Side-chain swaps in a nanobody against SecB

How can one binder suit a surface where exposed backbone groups, hydrophobic side chains and charged residues lie side by side? This site on the Streptococcus preprotein translocase subunit SecB poses that problem across a strand, a helical stretch and nearby loops. Nothing here rests on measurement: every structure and every effect on binding is predicted.

Target sequence: MKGLIMERVPIEFEGYRINSIDYSIYEEGLSEDKDKGKLQVKSLLTEDRKNAQLIIKTTVNDENNNRKLIIELSGFFTVHDIERAEEFLSVNGVAILFPYVRSVVSIITSLDNENAVVLPTINFTKPSSE

Starting nanobody sequence: QVQLQESGGGLVQAGGSLRLSCAASGRSISDYLVGWYRQAPGKEREFVATITTSSGTFYADSVKGRFTISRDNAKNTVYLQMNSLKPEDTAVYYCAAIRVTKEGGYLIYDFNDLYWGQGTQVTVSS

Modelled complex:
Amino acid sequence: MKGLIMERVPIEFEGYRINSIDYSIYEEGLSEDKDKGKLQVKSLLTEDRKNAQLIIKTTVNDENNNRKLIIELSGFFTVHDIERAEEFLSVNGVAILFPYVRSVVSIITSLDNENAVVLPTINFTKPSSE
Amino acid sequence: QVQLQESGGGLVQAGGSLRLSCAASGRSISDYLVGWYRQAPGKEREFVATITTSSGTFYADSVKGRFTISRDNAKNTVYLQMNSLKPEDTAVYYCAAIRVTKEGGYLIYDFNDLYWGQGTQVTVSS
């Protein structure tokens, strides 16, 4: 019997882990940069390229309340399209993990008896609302 | 600072085609990941397609096989070719761009360099 060619999703999400949370308050007027922050993404693949860890480090500057939050989170994936793994991880993988980062930011900042911080939308594979 | 301007929207019959353009000014778009998004009345904005700095492409399942995203860095423009249009494709289409750099083994998406266009209306009649 001839085999059926089945299209698989390029990467499959297996779970995540928060590696670290670094939350600090700085003195008003000491920030020299009006830096909204950034998302840093690194992928690590197994030798056979069938499994991956995507490390996301998100830096958030809340200038209104002089707060800085740095969150590092790892996502774990099964890779089906091994040739384009890094590309899928840097786009689709980020899109999968970013909502968890947003949740952590909102939770942590809300505990500080101030308004919660809402991260800007960078999810290019899911709907954007602001 | 980058400004994005969409064009190419309009009214088209089901089964027809349109080509959207996202023209950038102010800076070269070659270092940007660019995406197309759409928002129908009363619905949340949804992802349509993305093209990476290395021209890798990604599509929502609802448009795979019908839509093609492409970039022309010399013209500082990203395109969305929309074929086999359906009434469900009716929406305002937006382009967005975020700068991508590499540092220390990391790919960096810079929140200070995230830009959105103003949108272009696409209406598909049955």

Residues are numbered sequentially along each chain, not by an antibody scheme, and all swaps are in the binder.

1. Would one anticipate lower predicted affinity with tyrosine in place of Phe58, in CDR2? No, comparable binding is predicted. Phenylalanine rests against the target's helical Glu87, Phe88, Val91 and Asn92, while tyrosine keeps only Val91 and reaches target Pro127. The trade seems to bring no advantage, and the starting design stays.

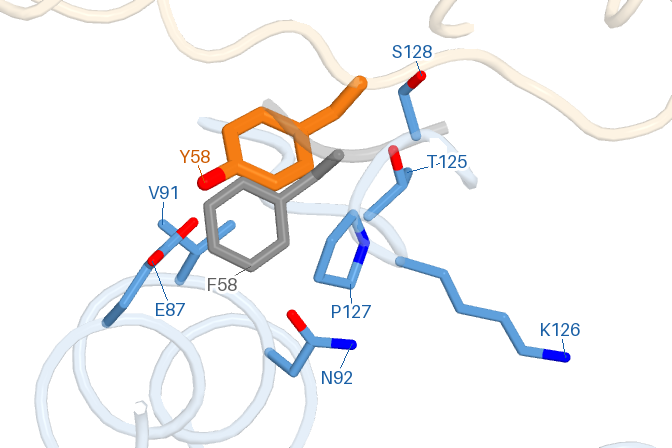
Tyrosine (orange) in place of Phe58 (gray), with target residues including Glu87, Val91 and Pro127 in blue. Throughout, dashed lines are the polar contacts of just the one model drawn; only those that persist from model to model count as bonds in the text.

2. Is the variant with leucine in place of Phe111, in CDR3, predicted to bind more strongly? Yes, it appears to, and it becomes the best design so far. Leucine keeps the backbone hydrogen bond to target Gly37 and the contacts with Pro120 and Ile122, but trades Lys36, Lys38, Leu39 and Thr58 for Phe98 and Leu119. The smaller side chain may settle better into this hydrophobic patch. Binder Asp110 also loses a potentially repulsive approach to target Asp35.

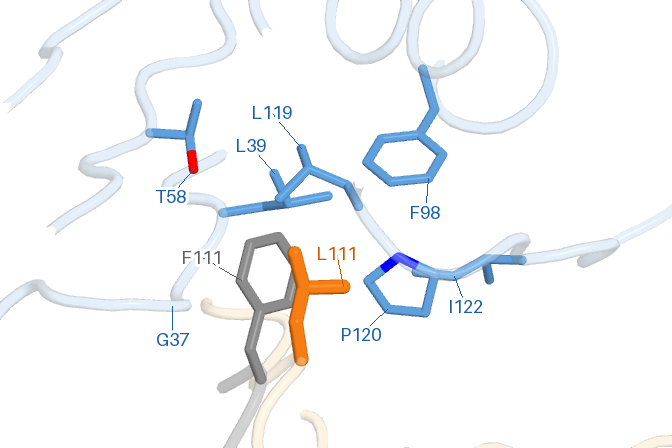
Leucine in place of Phe111, among target Gly37, Phe98, Leu119 and Ile122.

3. Does phenylalanine in place of Tyr109, in CDR3, push the predicted affinity up or down? Down. The ring still lies against target Leu39 and Val41 and adds Phe124, but without its hydroxyl it cannot hydrogen-bond to the backbone of target Ser90. That bond probably helps anchor the loop, and Tyr109 stays.

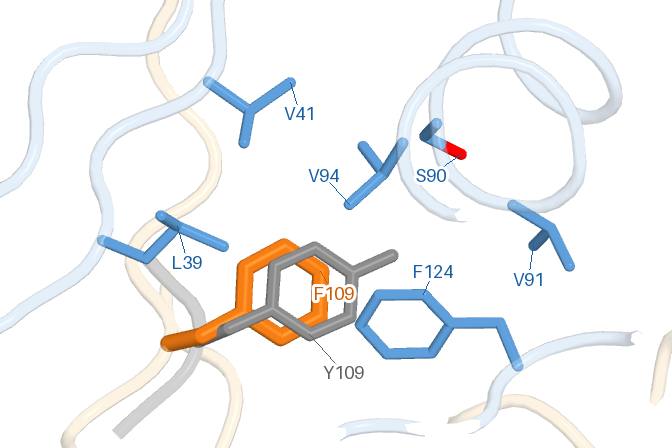
Phenylalanine in place of Tyr109, near target Leu39, Val41, Ser90 and Phe124.

4. Would one expect tryptophan in place of Phe58 to weaken binding relative to the best design so far? Yes, weaker binding is expected. Tryptophan keeps the same target neighbours and even hydrogen-bonds to Asn92, so the contacts do not explain the loss. Its bulk may be awkward against the helix.

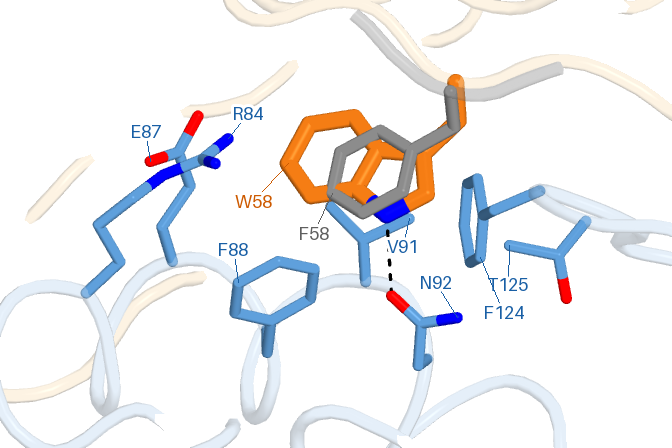
Tryptophan in place of Phe58, beside target Glu87, Phe88, Val91 and Asn92.

5. Is stronger binding predicted with alanine in place of Ile98, tryptophan in place of Leu107 and phenylalanine in place of Leu111, all in CDR3? No, predicted binding is far weaker. Position 98 moves from target Ile122 to Phe124, tryptophan adds packing against target Val41 and Ser90, and position 111 loses target Phe98. Undoing the swap of variant 2 probably contributes, though the share of each change is unknown.

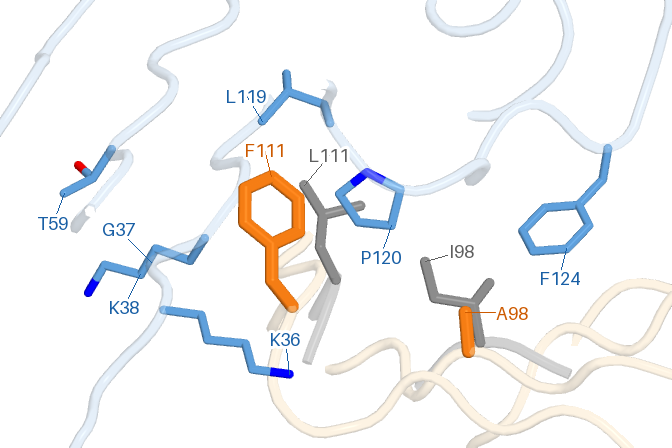
Phenylalanine in place of Leu111 and alanine in place of Ile98, with target Gly37, Pro120 and Phe124.

6. Which way does computed affinity move with leucine in place of Phe58, leucine in place of Ile98 and glutamine in place of CDR3's Asn112? Sharply down. Leu58 gives up target Glu87 and Thr125, Leu98 exchanges target Ile122 for Phe124, and Gln112 touches target Lys36 without the former hydrogen bond to its backbone. Both variants that replace Ile98 fare poorly, but neither isolates it.

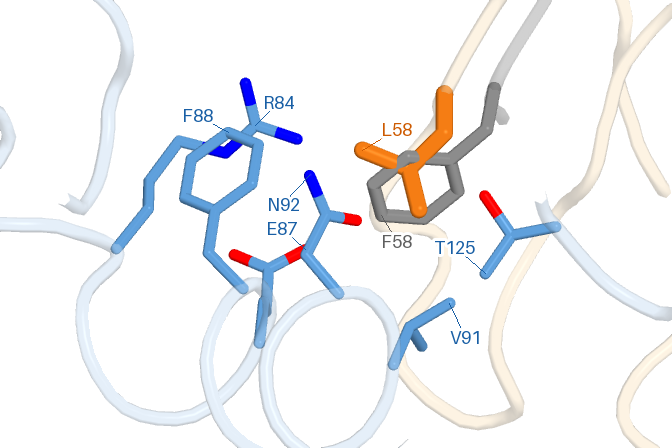
Leucine in place of Phe58, facing target Phe88, Val91 and Asn92.

7. Would one anticipate poorer modelled binding with tryptophan in place of Tyr106, in CDR3? Yes, weaker binding is predicted. Both rings lie along the target strand at Gln40, Val41 and Lys42, and tryptophan also reaches Ile55 and Lys57. The added contact does not account for the result; perhaps a large indole suits these mostly polar surroundings poorly.

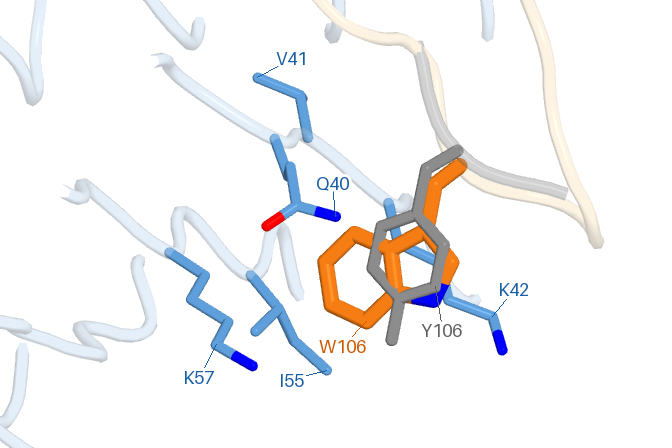
Tryptophan in place of Tyr106, with target Gln40, Lys42, Ile55 and Lys57.

8. Is a variant with tyrosine in place of Leu33, alanine in place of Gly56 and aspartate in place of Tyr106 predicted to bind more strongly? Yes, it appears to, and all three swaps are carried forward. In CDR1, Tyr33 keeps leucine's contact with target Phe124, adds Val91 and hydrogen-bonds to Ser90. In CDR2, Ala56 rests on target Glu87, which glycine only grazes. Asp106 retains the strand contacts while adding a hydrogen bond to target Gln40 and a salt bridge to Lys42. Better polar pairing is a plausible reason, but no single swap can take the credit.

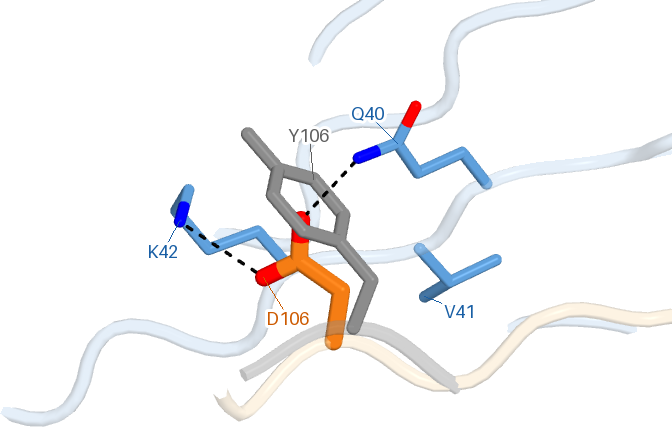
Aspartate in place of Tyr106, alongside target Gln40, Val41 and Lys42.

9. Does predicted affinity rise or fall with tyrosine in place of Phe58, arginine in place of Glu103 and aspartate in place of Asn112? It falls. Tyr58 keeps target Phe88 but loses Glu87 and Val91. Neither residue at CDR3 position 103 has a lasting target contact, and Asp112 preserves the bond to the backbone of target Lys36. Binder Asp110 gains a salt bridge to target Lys38, yet binder Tyr33 loses its bond to target Ser90, so losses along the helix may dominate.

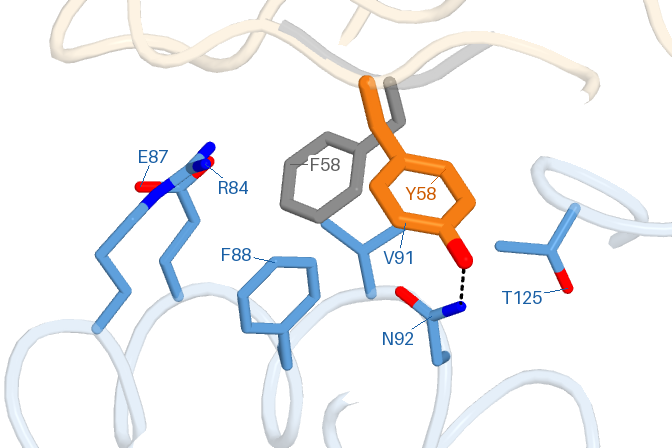
Tyrosine in place of Phe58, near target Glu87, Phe88 and Val91.

10. Is weaker binding expected with leucine in place of Tyr109, tryptophan in place of Asn112 and phenylalanine in place of Leu114, all in CDR3? Yes, the variant is expected to bind less well. Leu109 loses target Val41, Val94 and the Ser90 hydrogen bond, and binder Tyr33 also loses its bond to that serine. Trp112 spreads onto target Val117, Leu119 and Pro120, apparently without compensating, while Phe114 meets target Pro120 just as leucine does.

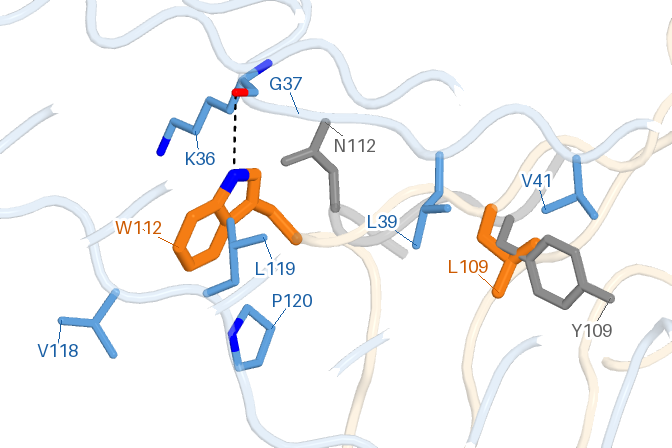
Leucine in place of Tyr109 and tryptophan in place of Asn112, with target Lys36, Leu39, Val41 and Pro120.

11. Is tighter binding predicted with methionine in place of Phe58, valine in place of Leu111 and glutamine in place of Leu114? Yes, it appears tighter, and this variant becomes the best design so far. Met58 covers the same helical residues as phenylalanine. Val111 keeps target Gly37, Phe98 and Ile122, trading Leu119 for Leu39 and Pro120. Position 114 leaves target Pro120 for Ile122, and its new amide hydrogen-bonds to the backbone of target Thr121 and Asn123. Binder Ala96 and Ala97 also engage target Asn123. Satisfying this loop's polar groups may help, although the swaps are not tested separately.

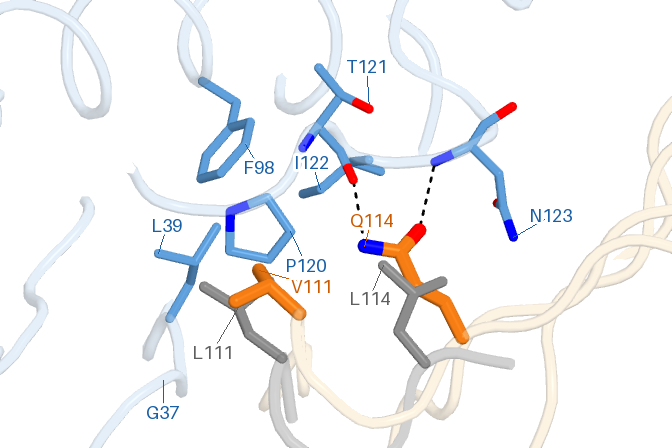
Valine in place of Leu111 and glutamine in place of Leu114, with target Phe98, Thr121, Ile122 and Asn123.

12. In your view, does phenylalanine in place of Leu107 push modelled affinity up or down? Down. Both residues pair their backbone with target Val41 and touch Ser90, so the contacts offer no explanation. Leucine stays.

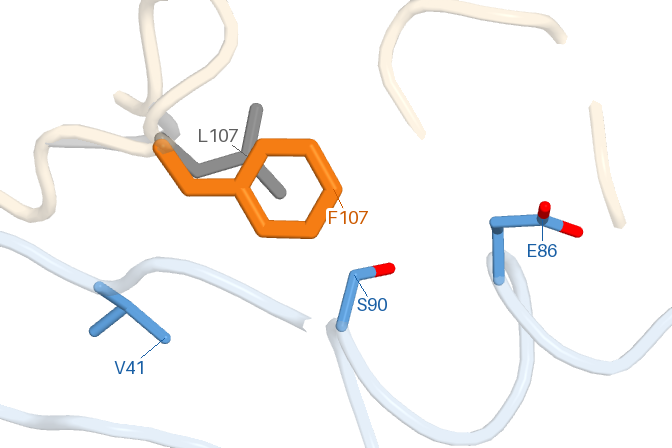
Phenylalanine in place of Leu107, near target Val41, Glu86 and Ser90.

13. Would one anticipate lower computed affinity with alanine in place of Ile108, proline in place of Asp110 and glycine in place of Tyr115, all in CDR3? Yes, far weaker binding is predicted. In the best design so far, Ile108 lies against target Lys38 and Gln40, Asp110 meets that same lysine, and Tyr115 just brushes target Asn123. The variant cannot be placed reliably on the target, so its contacts are unknown. Rigid proline and flexible glycine might both disturb the loop's shape.

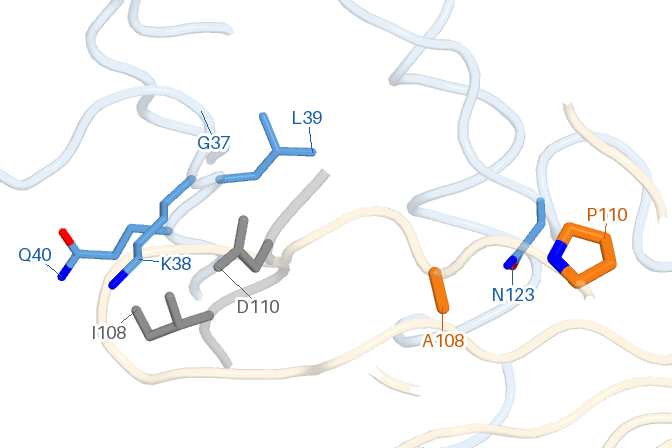
Alanine in place of Ile108 and proline in place of Asp110, overlaid on the earlier design's pose beside target Lys38, Leu39 and Gln40.

14. Is the variant with arginine in place of Ala56 predicted to bind more strongly? No, it is predicted to bind more weakly. Arginine keeps the contact with target Glu87 and adds a salt bridge to it, while binder Leu107 loses touch with target Ser90. The new charge pair may not repay the cost of ordering and desolvating a long side chain.

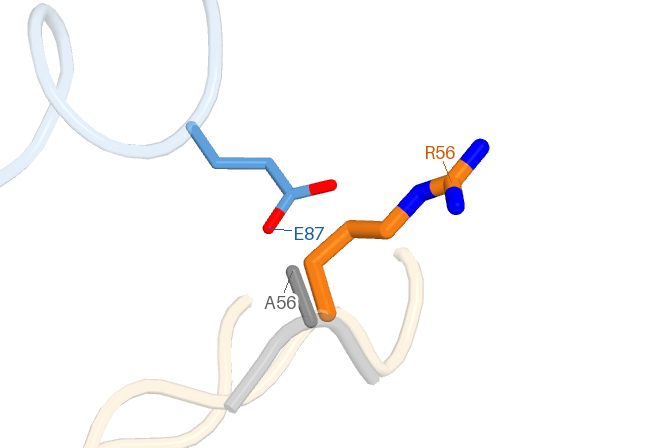
Arginine in place of Ala56, next to target Glu87.

15. Where does predicted affinity go with leucine in place of Tyr109, glycine in place of Asp110 and leucine in place of Val111? Down. Leu109 again gives up target Val41, Val94 and the Ser90 bond, Gly110 loses target Lys38, and Leu111 lacks valine's contacts with target Pro120 and Ile122. The backbone bonds to target Gly37 and Leu39 persist, suggesting that the loss lies with the side chains.

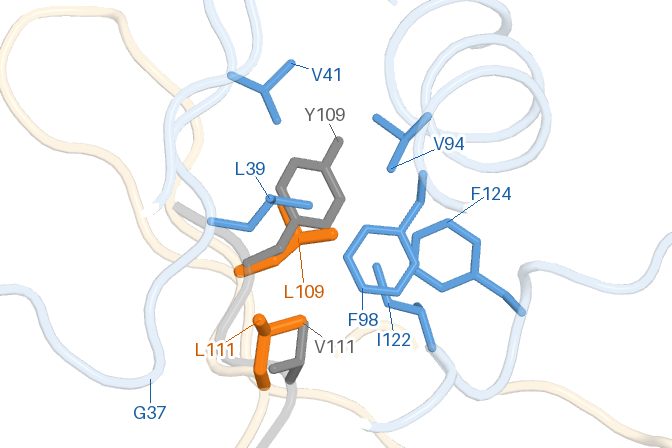
Leucine in place of both Tyr109 and Val111, among target Leu39, Val41, Val94 and Phe98.

16. Would one expect poorer binding with tryptophan in place of Tyr33, phenylalanine in place of Met58 and leucine in place of Gln114? Yes, much weaker binding is expected. Trp33 gains target Phe124 but no longer hydrogen-bonds to Ser90. Leu114 cannot make glutamine's bonds to the target backbone, and binder Ala96 and Ala97 let go of target Asn123. Since Phe58 has the same neighbours as methionine, the lost polar contacts are the likelier cause.

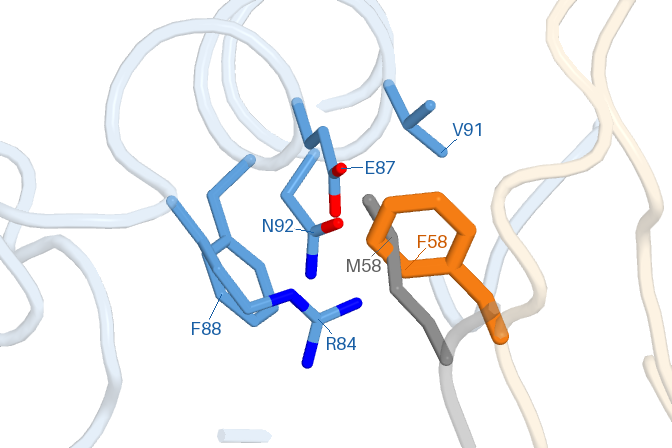
Phenylalanine in place of Met58, facing target Glu87, Phe88 and Val91.

Variant 11 ranks highest overall and is predicted to bind far better than the start, with a confidently modelled interface. It differs from the start by Tyr33, Ala56, Met58, Asp106, Val111 and Gln114.

Final sequence: QVQLQESGGGLVQAGGSLRLSCAASGRSISDYYVGWYRQAPGKEREFVATITTSSATMYADSVKGRFTISRDNAKNTVYLQMNSLKPEDTAVYYCAAIRVTKEGGDLIYDVNDQYWGQGTQVTVSS

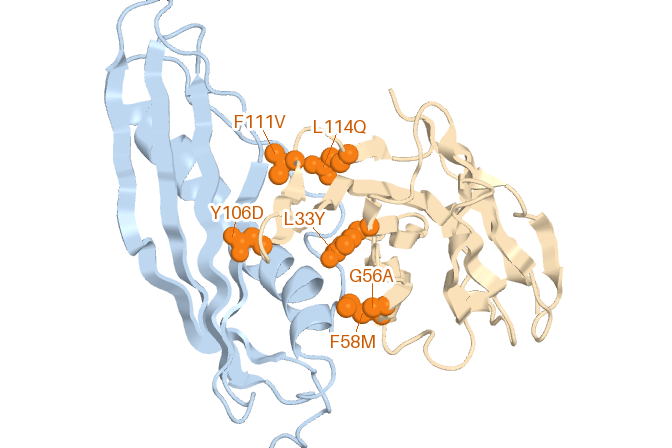
The whole final complex, with the target pale blue, the binder pale orange and side chains that differ from the start as orange spheres.

For this target, the predictions favor a CDR3 whose backbone at positions 107, 109 and 111 pairs with target Val41, Leu39 and Gly37. Single swaps support tyrosine at 109, whose hydroxyl reaches target Ser90, and aliphatic side chains over phenylalanine at 107 and 111. With less certainty, grouped swaps favor aspartate at 106 facing target Lys42, glutamine at 114 for the target's loop backbone, and binder Tyr33, Ala56 and Met58 along the helix. They also favor leaving binder Ile98, Ile108 and Asp110 alone. The predictions argue against tryptophan at 58 or 106, arginine at 56, and giving up the hydrogen bonds at 33, 109 and 114 for hydrophobic contact alone.